Side-chain swaps in a nanobody against phosphoacetylglucosamine mutase

The target sequence, from a vertebrate phosphoacetylglucosamine mutase: MDLGAITKYSALHAKPNGLILQYGTAGFRTKAEHLDHVMFRMGLLAVLRSKQTKSTIGVMVTASHNPEEDNGVKLVDPLGEMLAPSWEEHATCLANAEEQDMQRVLIDISEKEAVNLQQDAFVVIGPAVRNFHNL

The starting binder, a nanobody of 118 residues: QVQLVETGGGLVQAGGSLRLSCATSGFISNVISEGWYRQAPGKERELVASITRSGTTAYADSVKGRFTISRDNAKNTISLEMNSLKPDDTAVYYCNILRYLGGVTSNWGQGTQVTVSS

The site ran from target E89 to K112 and was helical apart from A97, in a loop. It mixed acidic residues (E89, D101, D108, E111), basic ones (R104, K112) and nonpolar ones (C93, V105, I107, I109). Positions are counted sequentially along each chain, without an antibody numbering scheme. All structures and binding effects here were computed, and none was checked by experiment.

Each trial altered the current lead, initially the starting binder, and was compared with it.

Trial 1. The swap S106G removed the side chain of a binder CDR3 serine that only grazed target D101. The predicted effect was a much looser hold on the target. The variant could not be placed reliably, and the swap was dropped. So faint a contact hardly explains the loss, though glycine may have made the end of the loop too flexible.

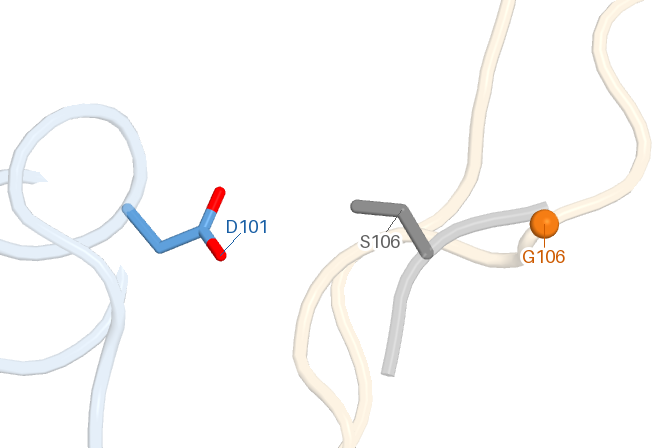
S106G overlaid on the earlier design's pose near target D101, with the old side chain gray, the new residue orange and target residues blue. In every panel, a dashed line is a polar contact in that particular model; the text follows the consensus of the predictions, so the two can differ.

Trial 2. L98F put an aromatic ring in place of a CDR3 leucine that rested against target D101 and R104. In the models, this binder fell far short of the current lead and was set aside. No dependable binding arrangement emerged. A rigid, larger ring may not have fitted the space that leucine filled.

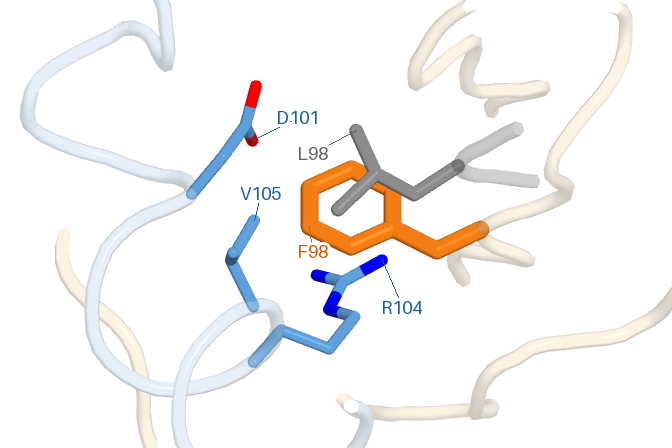
L98F with target D101, R104 and V105.

Trial 3. I32H and S106K were made together. Binder I32, in CDR1, lay against target V105 and D108, while S106 brushed D101. The pair was computed to be strongly unfavorable and was discarded. Its position on the target was uncertain. Histidine may have been too polar beside V105, or position 106 may have needed its serine, but the two effects could not be separated.

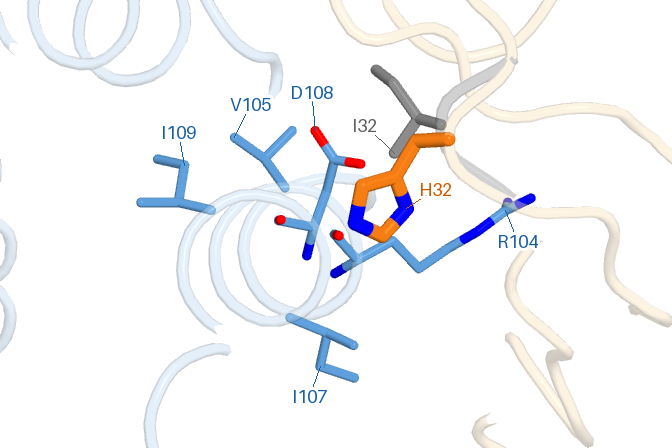
I32H overlaid on the earlier design's pose, with target R104, V105, I107, D108 and I109.

Trial 4. L98I replaced the binder leucine beside target D101 and R104 with its isomer. With this swap, the target was predicted to find the binder a far looser partner, so leucine stayed. The models gave no trustworthy placement. Isoleucine matches leucine in size but branches nearer the backbone. Taken with L98F, this suggested that the position required a particular shape as well as nonpolar character.

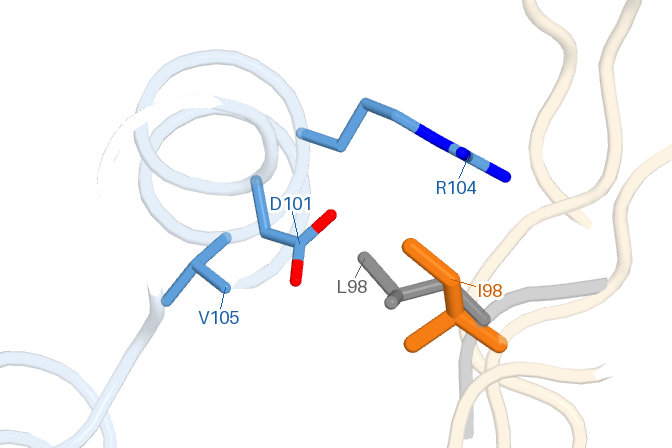
L98I overlaid on the earlier design's pose, with target D101, R104 and V105.

Trial 5. E34Q neutralized a CDR1 glutamate at the fringe of target R104. Binding was expected to weaken sharply, and the swap was not kept. How the variant would sit remained unresolved. The glutamate may have attracted the arginine with little direct contact, since charges act over a distance.

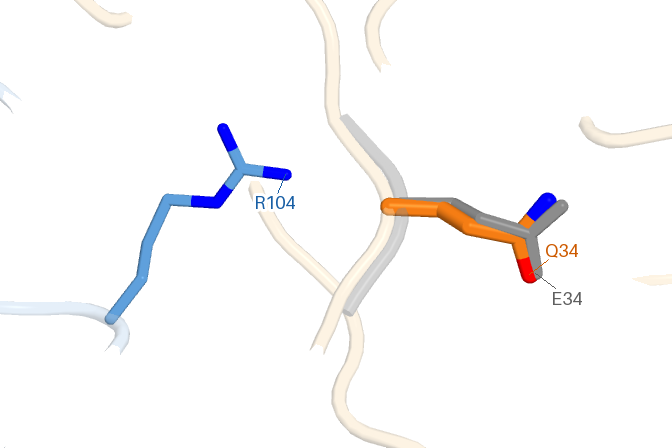
E34Q overlaid on the earlier design's pose near target R104.

Trial 6. A58L enlarged a CDR2 alanine that scarcely reached target Q103 and I107. The modelled hold on the target became tighter, and this variant became the current lead. Leucine settled against both residues, and elsewhere binder I32 gained contact with target R104. The longer nonpolar side chain probably filled a gap, covering I107 and the hydrocarbon part of Q103.

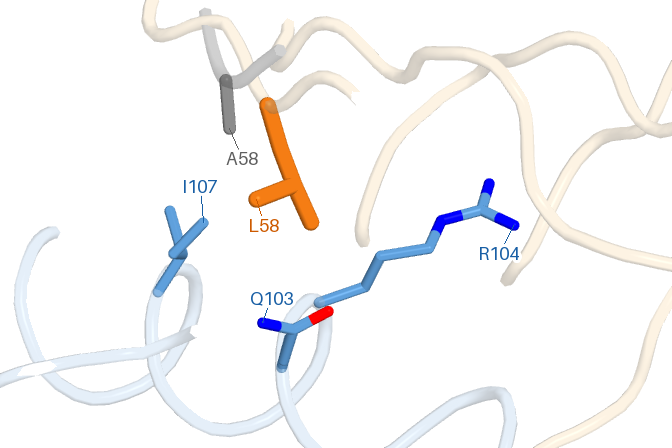
A58L with target Q103, R104 and I107.

Trial 7. L58K exchanged that leucine, lying against target Q103 and I107, for lysine. The binder was predicted to underperform the current lead by a wide margin, and L58 was retained. No convincing complex was found. A positive charge was probably costly beside nonpolar I107 and near the target's own positive R104.

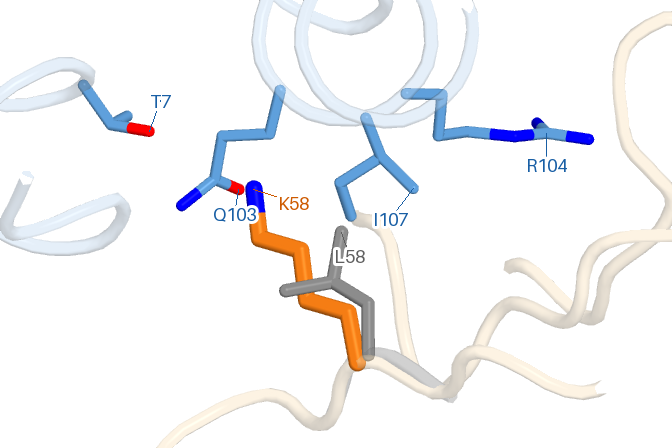
L58K overlaid on the earlier design's pose, with target T7, Q103, R104 and I107.

Trial 8. T52R replaced a CDR2 threonine that touched target E111 and hydrogen-bonded to it. The computed effect was strongly unfavorable, and the swap was rejected. Arginine did lie against target D108 and E111 and formed salt bridges with both, while binder I32 lost its contact with R104. These contacts alone do not account for so large a decline. The long side chain may have disturbed the surrounding fit, a reminder that a new salt bridge need not bring a net gain.

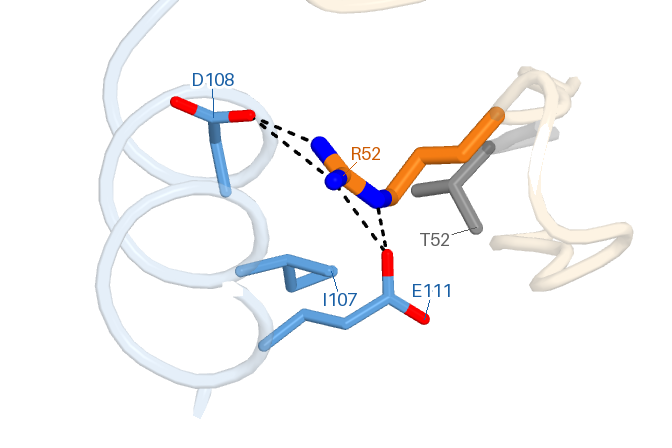
T52R with target I107, D108 and E111.

Trial 9. G35Q and L58T came together. Binder G35, in CDR1, had only marginal contact with target R104, and L58 covered Q103 and I107. The target was expected to find this variant a much looser partner, and neither swap was carried forward. Its placement was unreliable. Glutamine may have crowded a spot that previously held no side chain, and the shorter, polar threonine may have uncovered I107. Either could have been responsible.

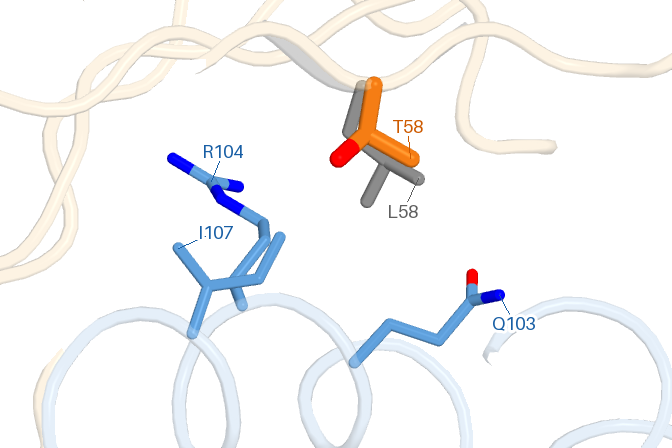
L58T overlaid on the earlier design's pose, with target Q103, R104 and I107.

Trial 10. S54N altered a CDR2 serine that hydrogen-bonded to target E111. Binding was predicted to stay about the same, and the current lead stood. Asparagine lost the hydrogen bond and only skimmed E111. That bond was apparently dispensable, perhaps because binder T52 and T56 also engaged the same glutamate.

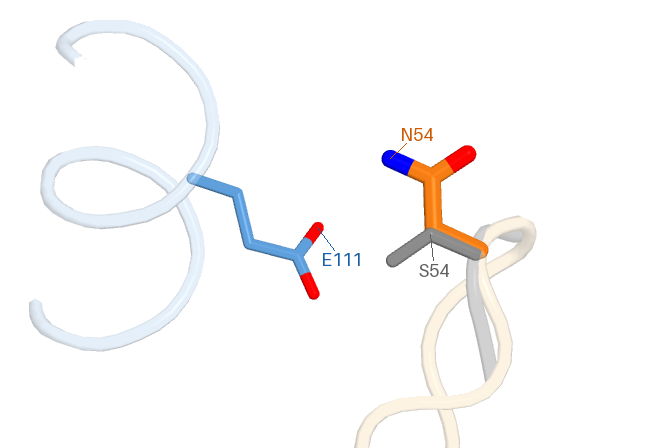
S54N with target E111.

Trial 11. Y100D replaced a CDR3 tyrosine that leaned on target C93 and hydrogen-bonded to D108. The predicted hold on the target was looser, so tyrosine remained. Aspartate kept only a faint contact with C93 and made no bond to D108. It was probably too short for this position, and its negative charge was a poor match for the acidic D108.

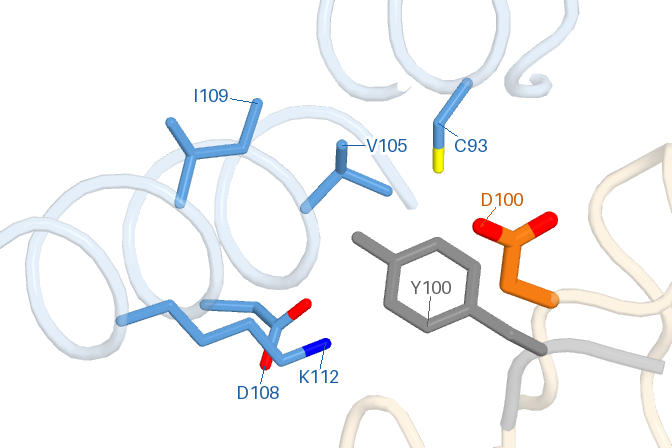
Y100D with target C93, V105, D108, I109 and K112.

Trial 12. T52N and Y100R were combined. Binder T52 touched and hydrogen-bonded to target E111, while Y100 contacted C93 and bonded to D108. In the models the variant outperformed the current lead and took its place, carrying both swaps forward. N52 preserved the hydrogen bond to E111. R100 kept contact with C93, hydrogen-bonded to H90 and formed salt bridges with E89 and D108, although it also approached the positive K112. Arginine's reach and charge plausibly suited these acidic residues, but neither swap was tried alone, so the credit belonged to the pair.

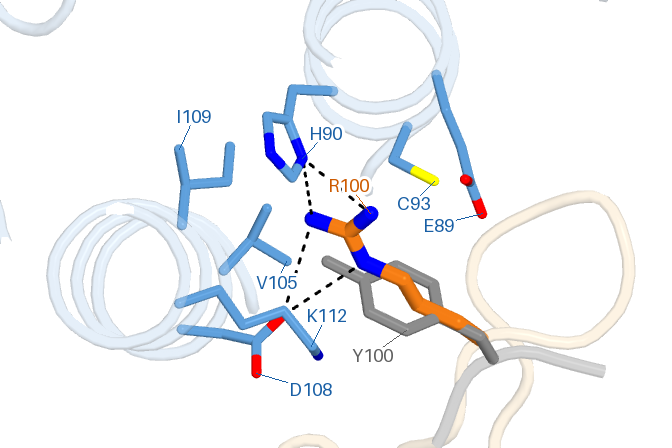
Y100R with target E89, H90, C93, V105, D108, I109 and K112.

Trial 13. N96E introduced a negative charge where a CDR3 asparagine hydrogen-bonded to target R104. The swap was computed to be favorable and joined the current lead. Glutamate formed a salt bridge with R104, while coming close to the like-charged target D101. Binder V104 gained contacts with target A97 and D101. In exchange, binder S33 lost its backbone hydrogen bond to R104, S50 lost its contact with R104, and Y37 lost a hydrogen bond to D101. The new charge pairing, perhaps helped by the added nonpolar contact, appeared to outweigh these costs.

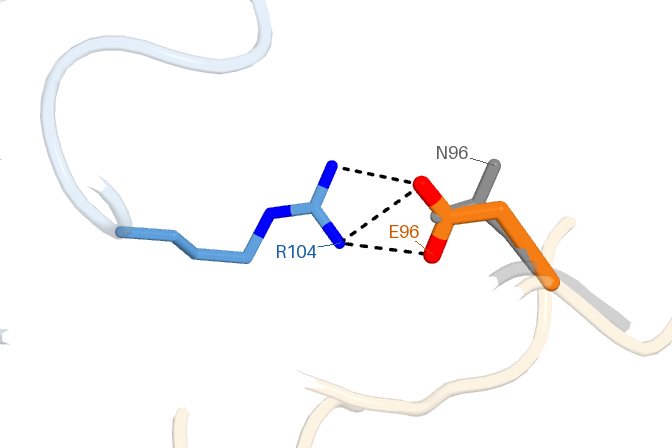
N96E with target R104.

Trial 14. N52G and L58F changed CDR2 at a residue hydrogen-bonded to target E111 and at another lying against Q103 and I107. The target was predicted to find this binder a far looser partner, and both swaps were dropped. Glycine had no lasting contact with the target, phenylalanine still met Q103 and I107, and binder V104 lost contact with target C93. The missing bond to E111 or a more flexible loop might have been responsible, though the bulkier ring could not be ruled out.

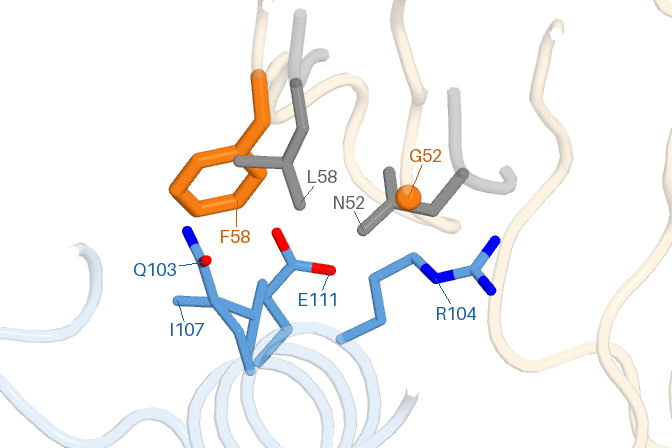
N52G and L58F with target Q103, R104, I107 and E111.

Trial 15. S33M replaced a CDR1 serine that hydrogen-bonded to target R104. Binding was expected to remain much as it was, and the current lead was kept. Methionine lay against R104 and I107 without that bond. Binder L58 gained contact with R104, while binder V104 lost contact with C93. The added nonpolar contact seemed roughly to balance what was given up.

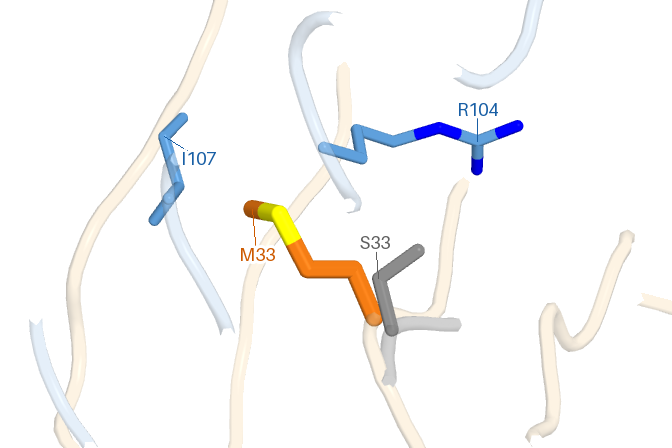
S33M with target R104 and I107.

The best design overall came from trial 13 and carried T52N, A58L, N96E and Y100R. It was predicted to bind far better than the starting nanobody, although confidence in its modelled interface was only moderate.

Its sequence: QVQLVETGGGLVQAGGSLRLSCATSGFISNVISEGWYRQAPGKERELVASINRSGTTLYADSVKGRFTISRDNAKNTISLEMNSLKPDDTAVYYCEILRRLGGVTSNWGQGTQVTVSS

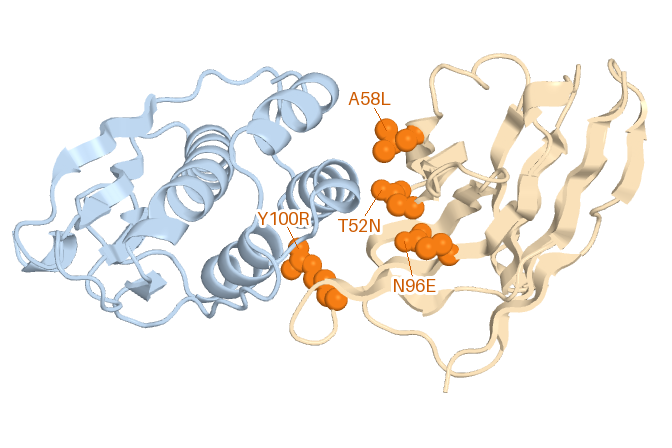
The whole final complex, with the target pale blue, the binder pale orange and the side chains that differ from the start shown as orange spheres.

The predictions favored a binder built around target R104, with glutamate at binder position 96 to pair with its charge and Y37 and S33 to hydrogen-bond to it. Binder I32, L47 and L98 lay against the same arginine, and binder V104 covered target C93, A97, D101 and V105. Leucine was the preferred residue at 58, over target Q103 and I107, and at 98. At 100, the models favored a long side chain able to reach C93 and bond to D108, with arginine succeeding alongside N52. Target E111 was served by small, neutral hydrogen-bond donors at 52, 54 and 56. Positions 33 and 54 each tolerated the one alternative tried.

The predictions argued against phenylalanine or isoleucine at 98, lysine at 58, arginine at 52 and aspartate at 100. They also favored leaving binder E34 and S106 in place, even though both had little direct contact with the target.